Engineer: Which surface of the target, a bacterial SEC-C domain-containing protein, does this nanobody cover?

Target: MAASDPCPCGRGERFGSCCGAMHAGAEAPTAERLMRARYSAFVVGDADFLLASWHPGTRPDASEFELEADTKWLRLLVEATELGGPFDQTGTVTFAAIGRTSEGRFEQREHSRFLRGGSTGWQYVDGDSMD

Starting nanobody: EVQLQASGGGLVQPGGSLRLSCAASGIRFRILSTSWYRQAPGKQREVVATIRSDGSTNYQDSVEGRFTISRDMAKNTVYLQMNSLKPEDTAVYFCNALTLGQGRVIYWGQGTQVTVSS

Folding the sequences together gives this model.
Amino acid sequence: MAASDPCPCGRGERFGSCCGAMHAGAEAPTAERLMRARYSAFVVGDADFLLASWHPGTRPDASEFELEADTKWLRLLVEATELGGPFDQTGTVTFAAIGRTSEGRFEQREHSRFLRGGSTGWQYVDGDSMD
Amino acid sequence: EVQLQASGGGLVQPGGSLRLSCAASGIRFRILSTSWYRQAPGKQREVVATIRSDGSTNYQDSVEGRFTISRDMAKNTVYLQMNSLKPEDTAVYFCNALTLGQGRVIYWGQGTQVTVSS
């Protein structure tokens, strides 16, 4: 993905000045921005960013973790946030992501939890599926 | 911590049966599918059977009719019932789970040895 491509996270910015900057080492300023950067990492297959932005207490072992290759991610919709701002230590993001596999379109919804910290600024802890 | 625990391997005579278990723990997201793979010495790992969240299944041609994948939702465990075992079924058997989790992620379990001796 080129820096001048539209960012897949749907903020209306170019990838290089949006999620690509965080993949390259910039800290996420909010939990929502980290969530969007992690979504974009799934889109581009950046497993290193996903592991780096995972809270150490929930991070999978790199040798047992693999990104699924069949999915084309089509759209991200951030539906709600709770805390996760510049003065917060915790935050949540509720989102819907729309994708397609060889078996058709699907929608994936999650309520994700984040903690401030790490080299990425915020780290993903875990979440709940929202079907 | 996500863990997939594969068990139930062993030594069996040709024509015999084994039931493998893949117990998942630490996964807070819906499991979209669970697959059994096998790897014989000197061969590449190959998919044997898959069960999806809607209950649909898929089998490698060489095991269809002999192996059955099934699921116990209450125990969060997937089974591979292996009947009419042949020496060519000898391999280390692995399970993996495709899950949600902001994206779609695969977790691998440790293998269990199945040996079919003639």

Analyst: Numbering each chain sequentially, CDR3 runs along the target's acidic E64, E66 and E68 and reaches aromatics including F42, W73 and F95, while CDR1 lies by the target's D126 and D128. All structures and outcomes here are computed, with each replacement's effect inferred from the modelled interface rather than measured.

Engineer: In CDR3, L100 rests against target Q108. In which direction does L100A push predicted binding?

Analyst: Upward, so this mutant becomes the parent. Alanine only grazes target Q108 and S129. Binder R104 gains a hydrogen bond to Q108, giving up its salt bridge to target E68 and its contacts with T71. Less bulk may let the loop settle differently.

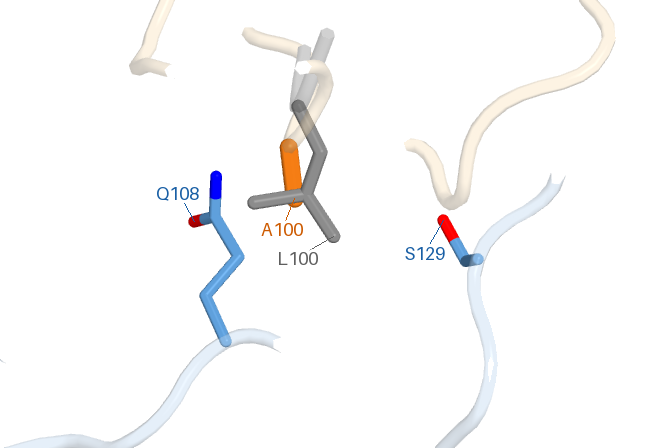
L100A beside target Q108 and S129, with the old side chain gray, the new one orange and target residues blue. In every panel, a dashed line is a polar contact in that particular model; the discussion ignores those that don't recur across predictions.

Engineer: Binder R28 forms a salt bridge with target D126, Q102 hydrogen-bonds to target R38 and E110, and I106 lies along target E66 and E68. Assume R28W, Q102L and I106R are introduced. Is binding predicted to drop?

Analyst: Yes, sharply, and no reliable bound arrangement emerges. Leucine cannot make glutamine's side-chain hydrogen bond, which may matter, but any of the three could be responsible.

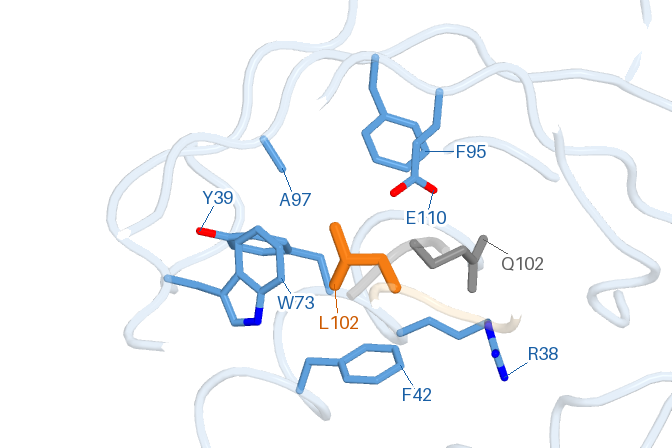
Q102L among target R38, F42, F95 and E110.

Engineer: Binder G101 just brushes target Q108 and E110. If we swap in G101F, does the modelled hold change?

Analyst: Yes, it weakens. The ring does reach target W54 and Y124, so the added contact fails to pay off, perhaps because its bulk strains the loop.

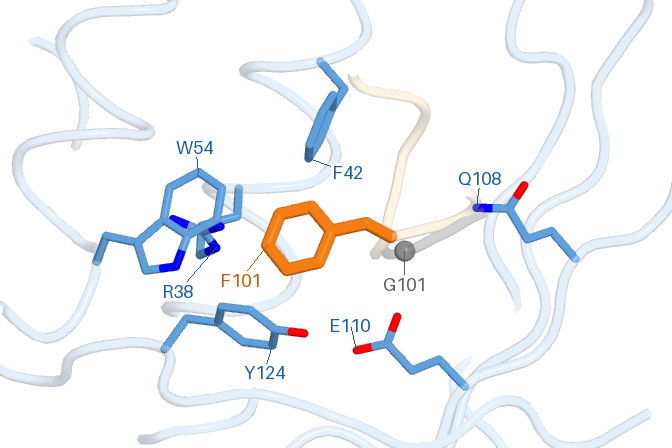
G101F near target W54, Q108, E110 and Y124.

Engineer: Besides pairing with target D126, binder R28 sits near the like-charged target R113. True or false: R28I strengthens predicted binding.

Analyst: False; it is essentially unchanged, and the parent stays. Isoleucine makes no lasting contact. Losing the attraction and the repulsion together may roughly cancel.

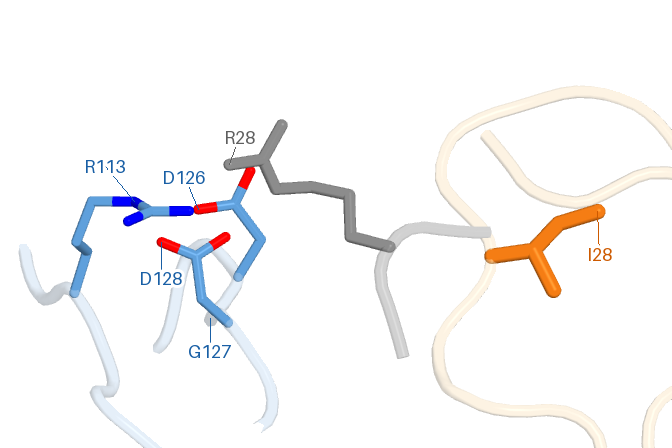
R28I by target R113, D126 and D128.

Engineer: Binder F29 touches target E110, Y124 and G127, G103's backbone bonds to target Q108, and I106's to target E66. Tell me whether F29Y, G103I and I106V together affect binding.

Analyst: They seem to: predicted binding weakens greatly. Tyrosine moves to target D126, and valine keeps the old contacts. I103 presses into target Y39, F42, W73 and F95, while binder Q102 loses its backbone bond to target E110. Crowding is plausible, though not isolated here.

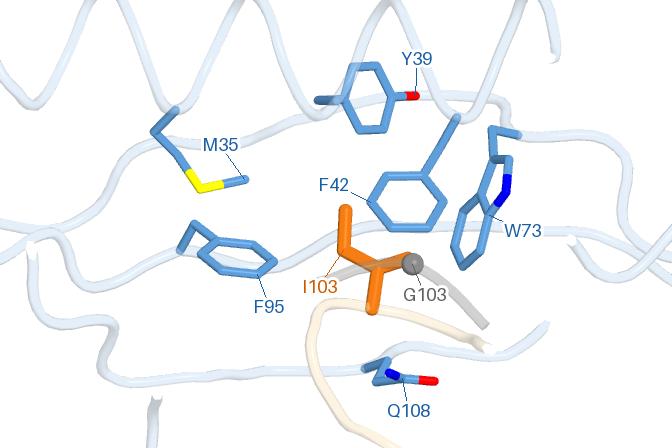
G103I among target Y39, F42, W73 and F95.

Engineer: In CDR1, R30 has a salt bridge to target D131, while G101 in CDR3 hardly touches anything. Which way do R30I and G101N push predicted binding?

Analyst: Upward, making this the parent. I30 lies against target S129 and bonds to it through the backbone. N101 hydrogen-bonds to target Y124, and binder Q102 adds a backbone bond to target Q108. A modest polar side chain may suit 101 better than a ring, but the two replacements share the credit.

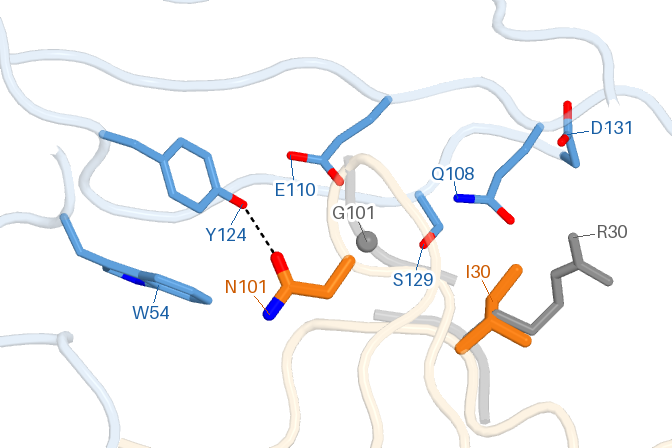
R30I and G101N with target Y124, S129 and D131.

Engineer: Binder V105 nestles against target F42 and F65. Assume V105H is introduced. Is binding predicted to drop?

Analyst: Yes, steeply. Histidine meets target W54, F65 and L67 but leaves F42, as does binder Q102. CDR1 also loses its salt bridge to target D128 and its bond to S129. In this parent, the larger ring may disturb how both loops sit.

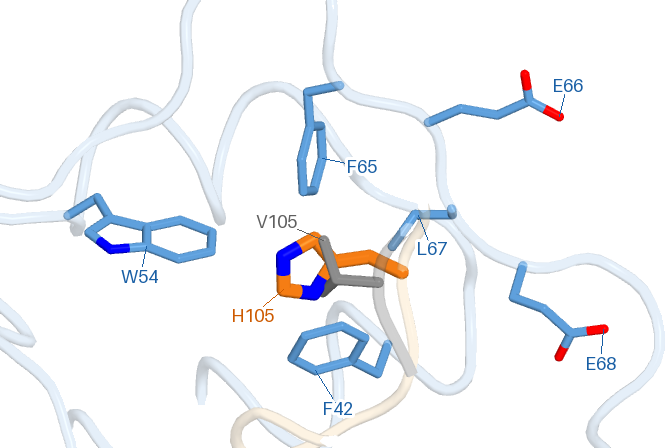
V105H among target F42, W54, F65 and L67.

Engineer: Binder R28 pairs with target D126 and D128, S53 in CDR2 has no stable contact, and I106 lies along target E66 and E68. With R28Y, S53R and I106F swapped in, does the modelled hold change?

Analyst: Yes, it loosens. Y28 only skims target G127, R53 only skims S129, and phenylalanine keeps isoleucine's contacts. The salt bridges and binder I30's backbone bond are gone, so CDR1 is a suspect, though unproven.

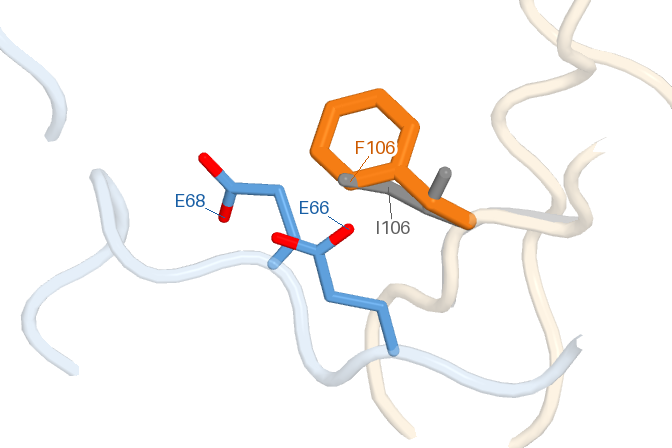
I106F beside target E66 and E68.

Engineer: Binder L98 leans on target E68, G103 bonds to target Q108, and R104 contacts target E68, W73, F106 and Q108. True or false: L98D, G103P and R104L strengthen predicted binding.

Analyst: False; it gets far weaker, with no trustworthy placement. Each is a possible cause: aspartate brings negative charge toward a glutamate, proline restricts the backbone, and leucine lacks arginine's polar tip.

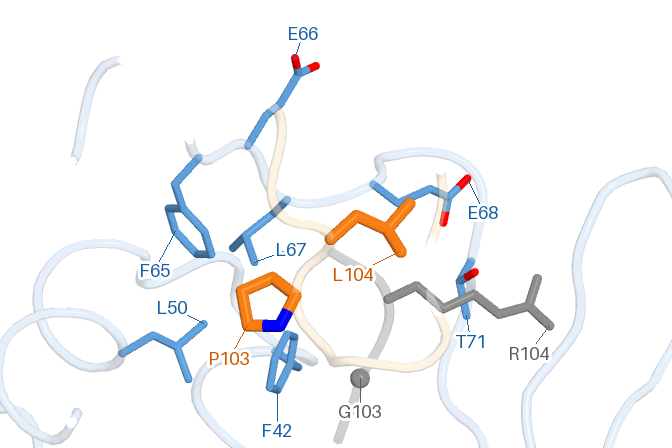
R104L and G103P laid onto the parent's pose, near target F42, F65 and E68.

Engineer: Binder R28 still bridges target D126 and D128. Tell me whether R28D affects binding.

Analyst: It seems to: predicted binding weakens severely. Aspartate finds no steady partner, and binder I30 loses its bond to target S129. Since isoleucine was tolerated in an earlier parent, repulsion from the target's aspartates is a likelier cause than the missing arginine alone.

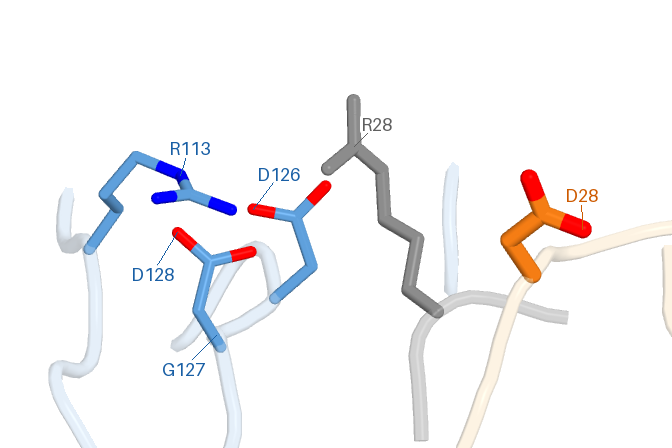
R28D by target R113, D126 and D128.

Engineer: Binder I30 sits on target S129, R104 spans target E68, W73 and Q108, and V105 touches target F42 and F65. Where do I30L, R104N and V105F push predicted binding?

Analyst: Far downward, and the complex cannot be modelled with confidence. Asparagine lacks arginine's reach and charge, and phenylalanine adds bulk, but their effects cannot be separated from each other or from I30L.

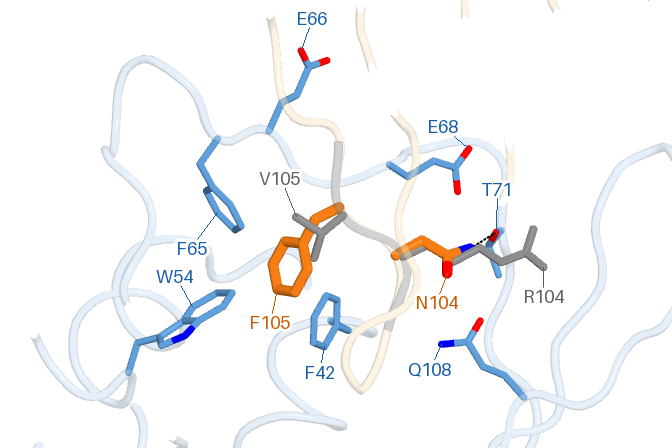
R104N and V105F near target F42, F65, E68 and Q108.

Engineer: Binder G103 contributes just its backbone bond to target Q108. Assume G103S is introduced. Is binding predicted to drop?

Analyst: Yes, heavily. Serine keeps that bond, touches target F42 and hydrogen-bonds to W73. Yet its neighbours lose hydrogen bonds, Q102 to target S112 and R104 to target Q108. Even a small side chain may displace the loop here.

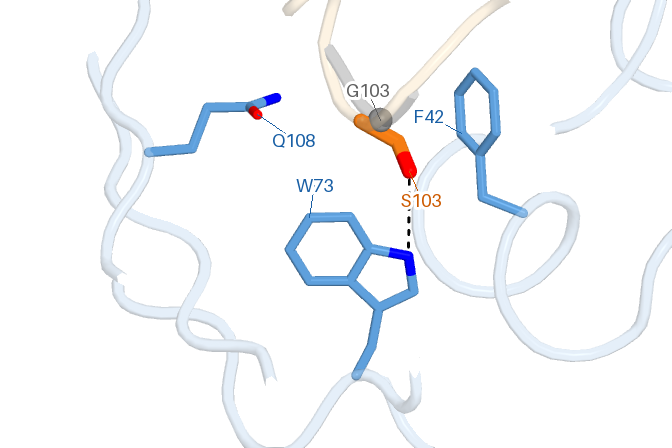
G103S with target F42, W73 and Q108.

Engineer: Binder R104 pairs backbones with target E68, lies against target W73 and F106, and hydrogen-bonds to Q108. If we swap in R104E, does the modelled hold change?

Analyst: Yes, much of it is lost. The binder shifts, glutamate scarcely reaches target F42 and Q108, and bonds made by binder R28, I30 and Q102 disappear. A shorter, negative side chain probably sits poorly beside target E68.

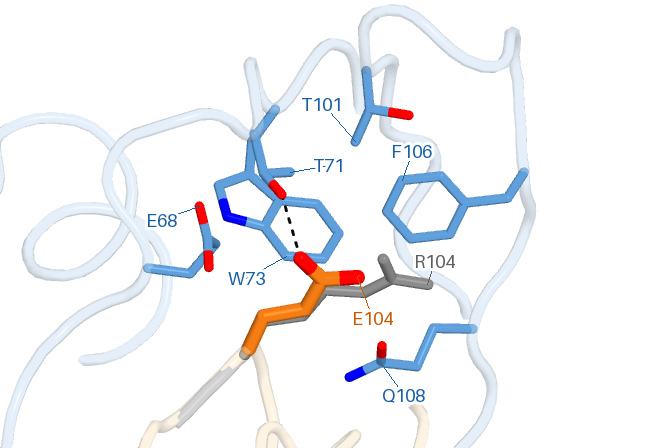
R104E near target E68, W73, F106 and Q108.

Engineer: Binder L98 and I106 both touch target E68, and I106 also pairs with E66. True or false: L98T with I106V strengthens predicted binding.

Analyst: False; it gets weaker. Both smaller residues keep the same partners, so the contacts don't readily explain it. They may simply cover less surface.

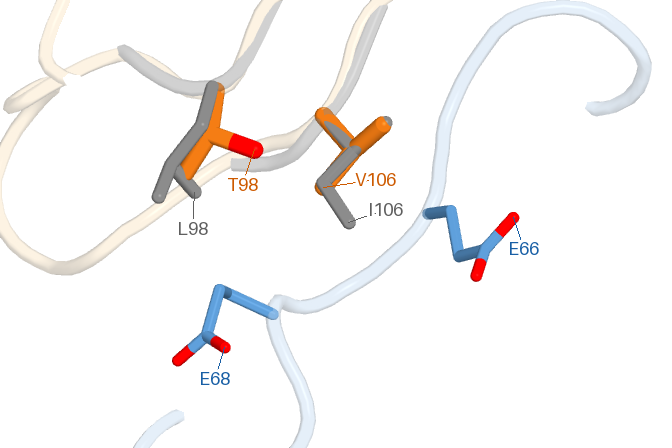
L98T and I106V beside target E66 and E68.

Engineer: Binder Y107 rests on target P60. Tell me whether Y107D affects binding.

Analyst: It seems to: predicted binding falls sharply, leaving no dependable docked structure. The likely reasons are the loss of a ring against proline and a new negative charge near target E64 and E66.

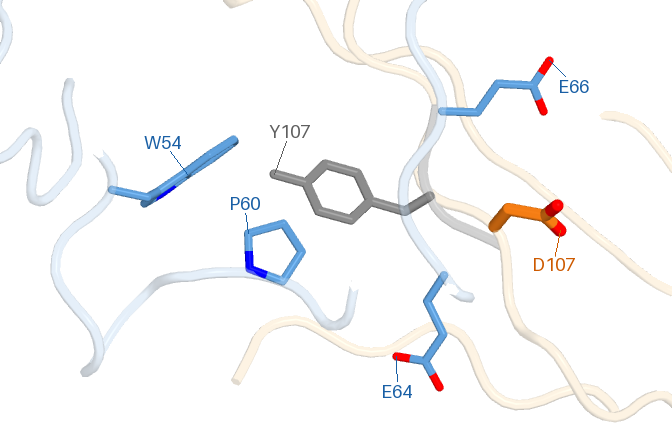
Y107D laid onto the parent's pose, near target W54, P60, E64 and E66.

Engineer: Binder F29 now touches target D126 and G127, and G103 bonds to target Q108. In which direction do F29Y and G103S push predicted binding?

Analyst: Strongly downward. Tyrosine gains a hydrogen bond to target Y124, and serine again meets target F42 and W73, while binder Q102 and R104 lose bonds to target Q108. G103S alone is very damaging, so this says little about F29Y.

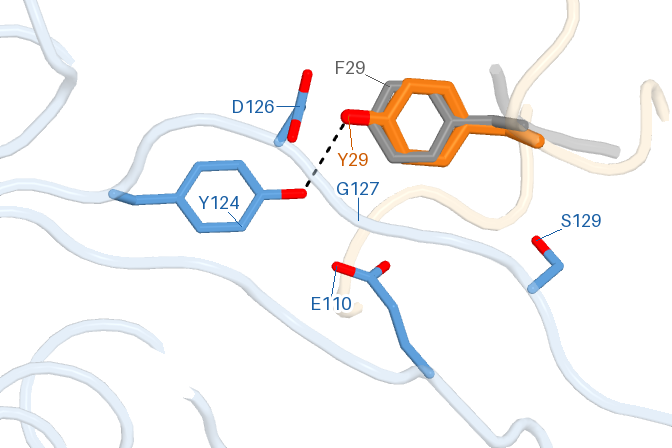
F29Y near target Y124, D126 and G127.

Engineer: Binder T99 has no stable target contact, V105 touches target F42 and F65, and I106 lies along target E66 and E68. Assume T99V, V105H and I106F are introduced. Is binding predicted to drop?

Analyst: No, it is predicted to rise, and this mutant becomes the parent. Histidine now reaches target F42 as well as W54, F65 and L67. Phenylalanine keeps the backbone pairing, and V99 stays off the target. Since V105H alone fares badly, its companions may shape the loop to accommodate it, though neither is isolated.

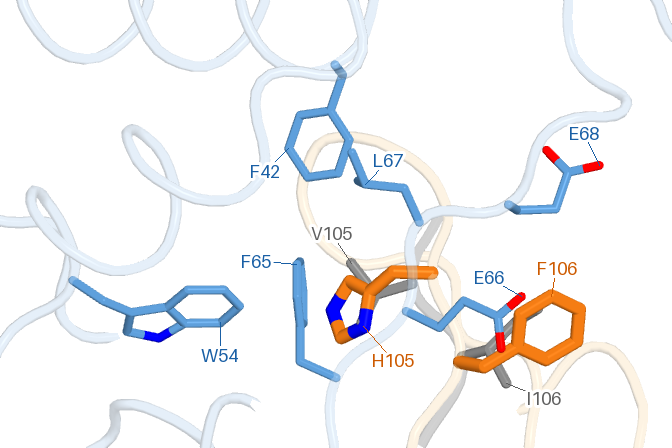
V105H and I106F with target F42, W54, F65, E66, L67 and E68.

Engineer: Which design comes out best overall?

Analyst: That one, carrying R30I, T99V, L100A, G101N, V105H and I106F. Its interface is modelled confidently, and it is predicted to bind far better than the start.

Final nanobody: EVQLQASGGGLVQPGGSLRLSCAASGIRFIILSTSWYRQAPGKQREVVATIRSDGSTNYQDSVEGRFTISRDMAKNTVYLQMNSLKPEDTAVYFCNALVANQGRHFYWGQGTQVTVSS

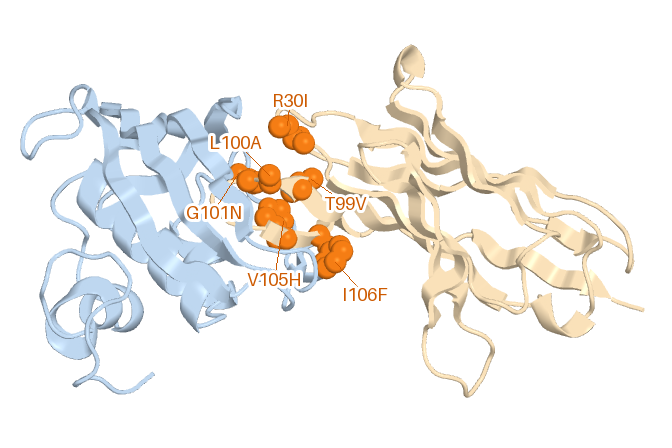
The final complex, with the target pale blue, the binder pale orange and side chains that differ from the start as orange spheres.

Engineer: So what does this target want from a binder?

Analyst: The predictions favor a CDR3 whose backbone at 104, 106 and adjoining framework 108 pairs with target E68, E66 and E64. They favor glutamine at binder 102, bonding to target R38 and S112, glycine at 103, long, positive arginine at 104, and tyrosine at 107 against target P60. Small alanine suits 100, and polar asparagine at 101 works alongside isoleucine at 30. Histidine at 105 is favored only in the company of binder V99 and F106.

They disfavor a side chain at binder 103, a large ring at 101, and shrinking 98 and 106 together. Arginine at 28 seems replaceable, but acidic residues at 28, 104 or 107, all near target carboxylates, are best avoided. Extra contacts at one position often fail to improve predicted binding when they cost hydrogen bonds elsewhere.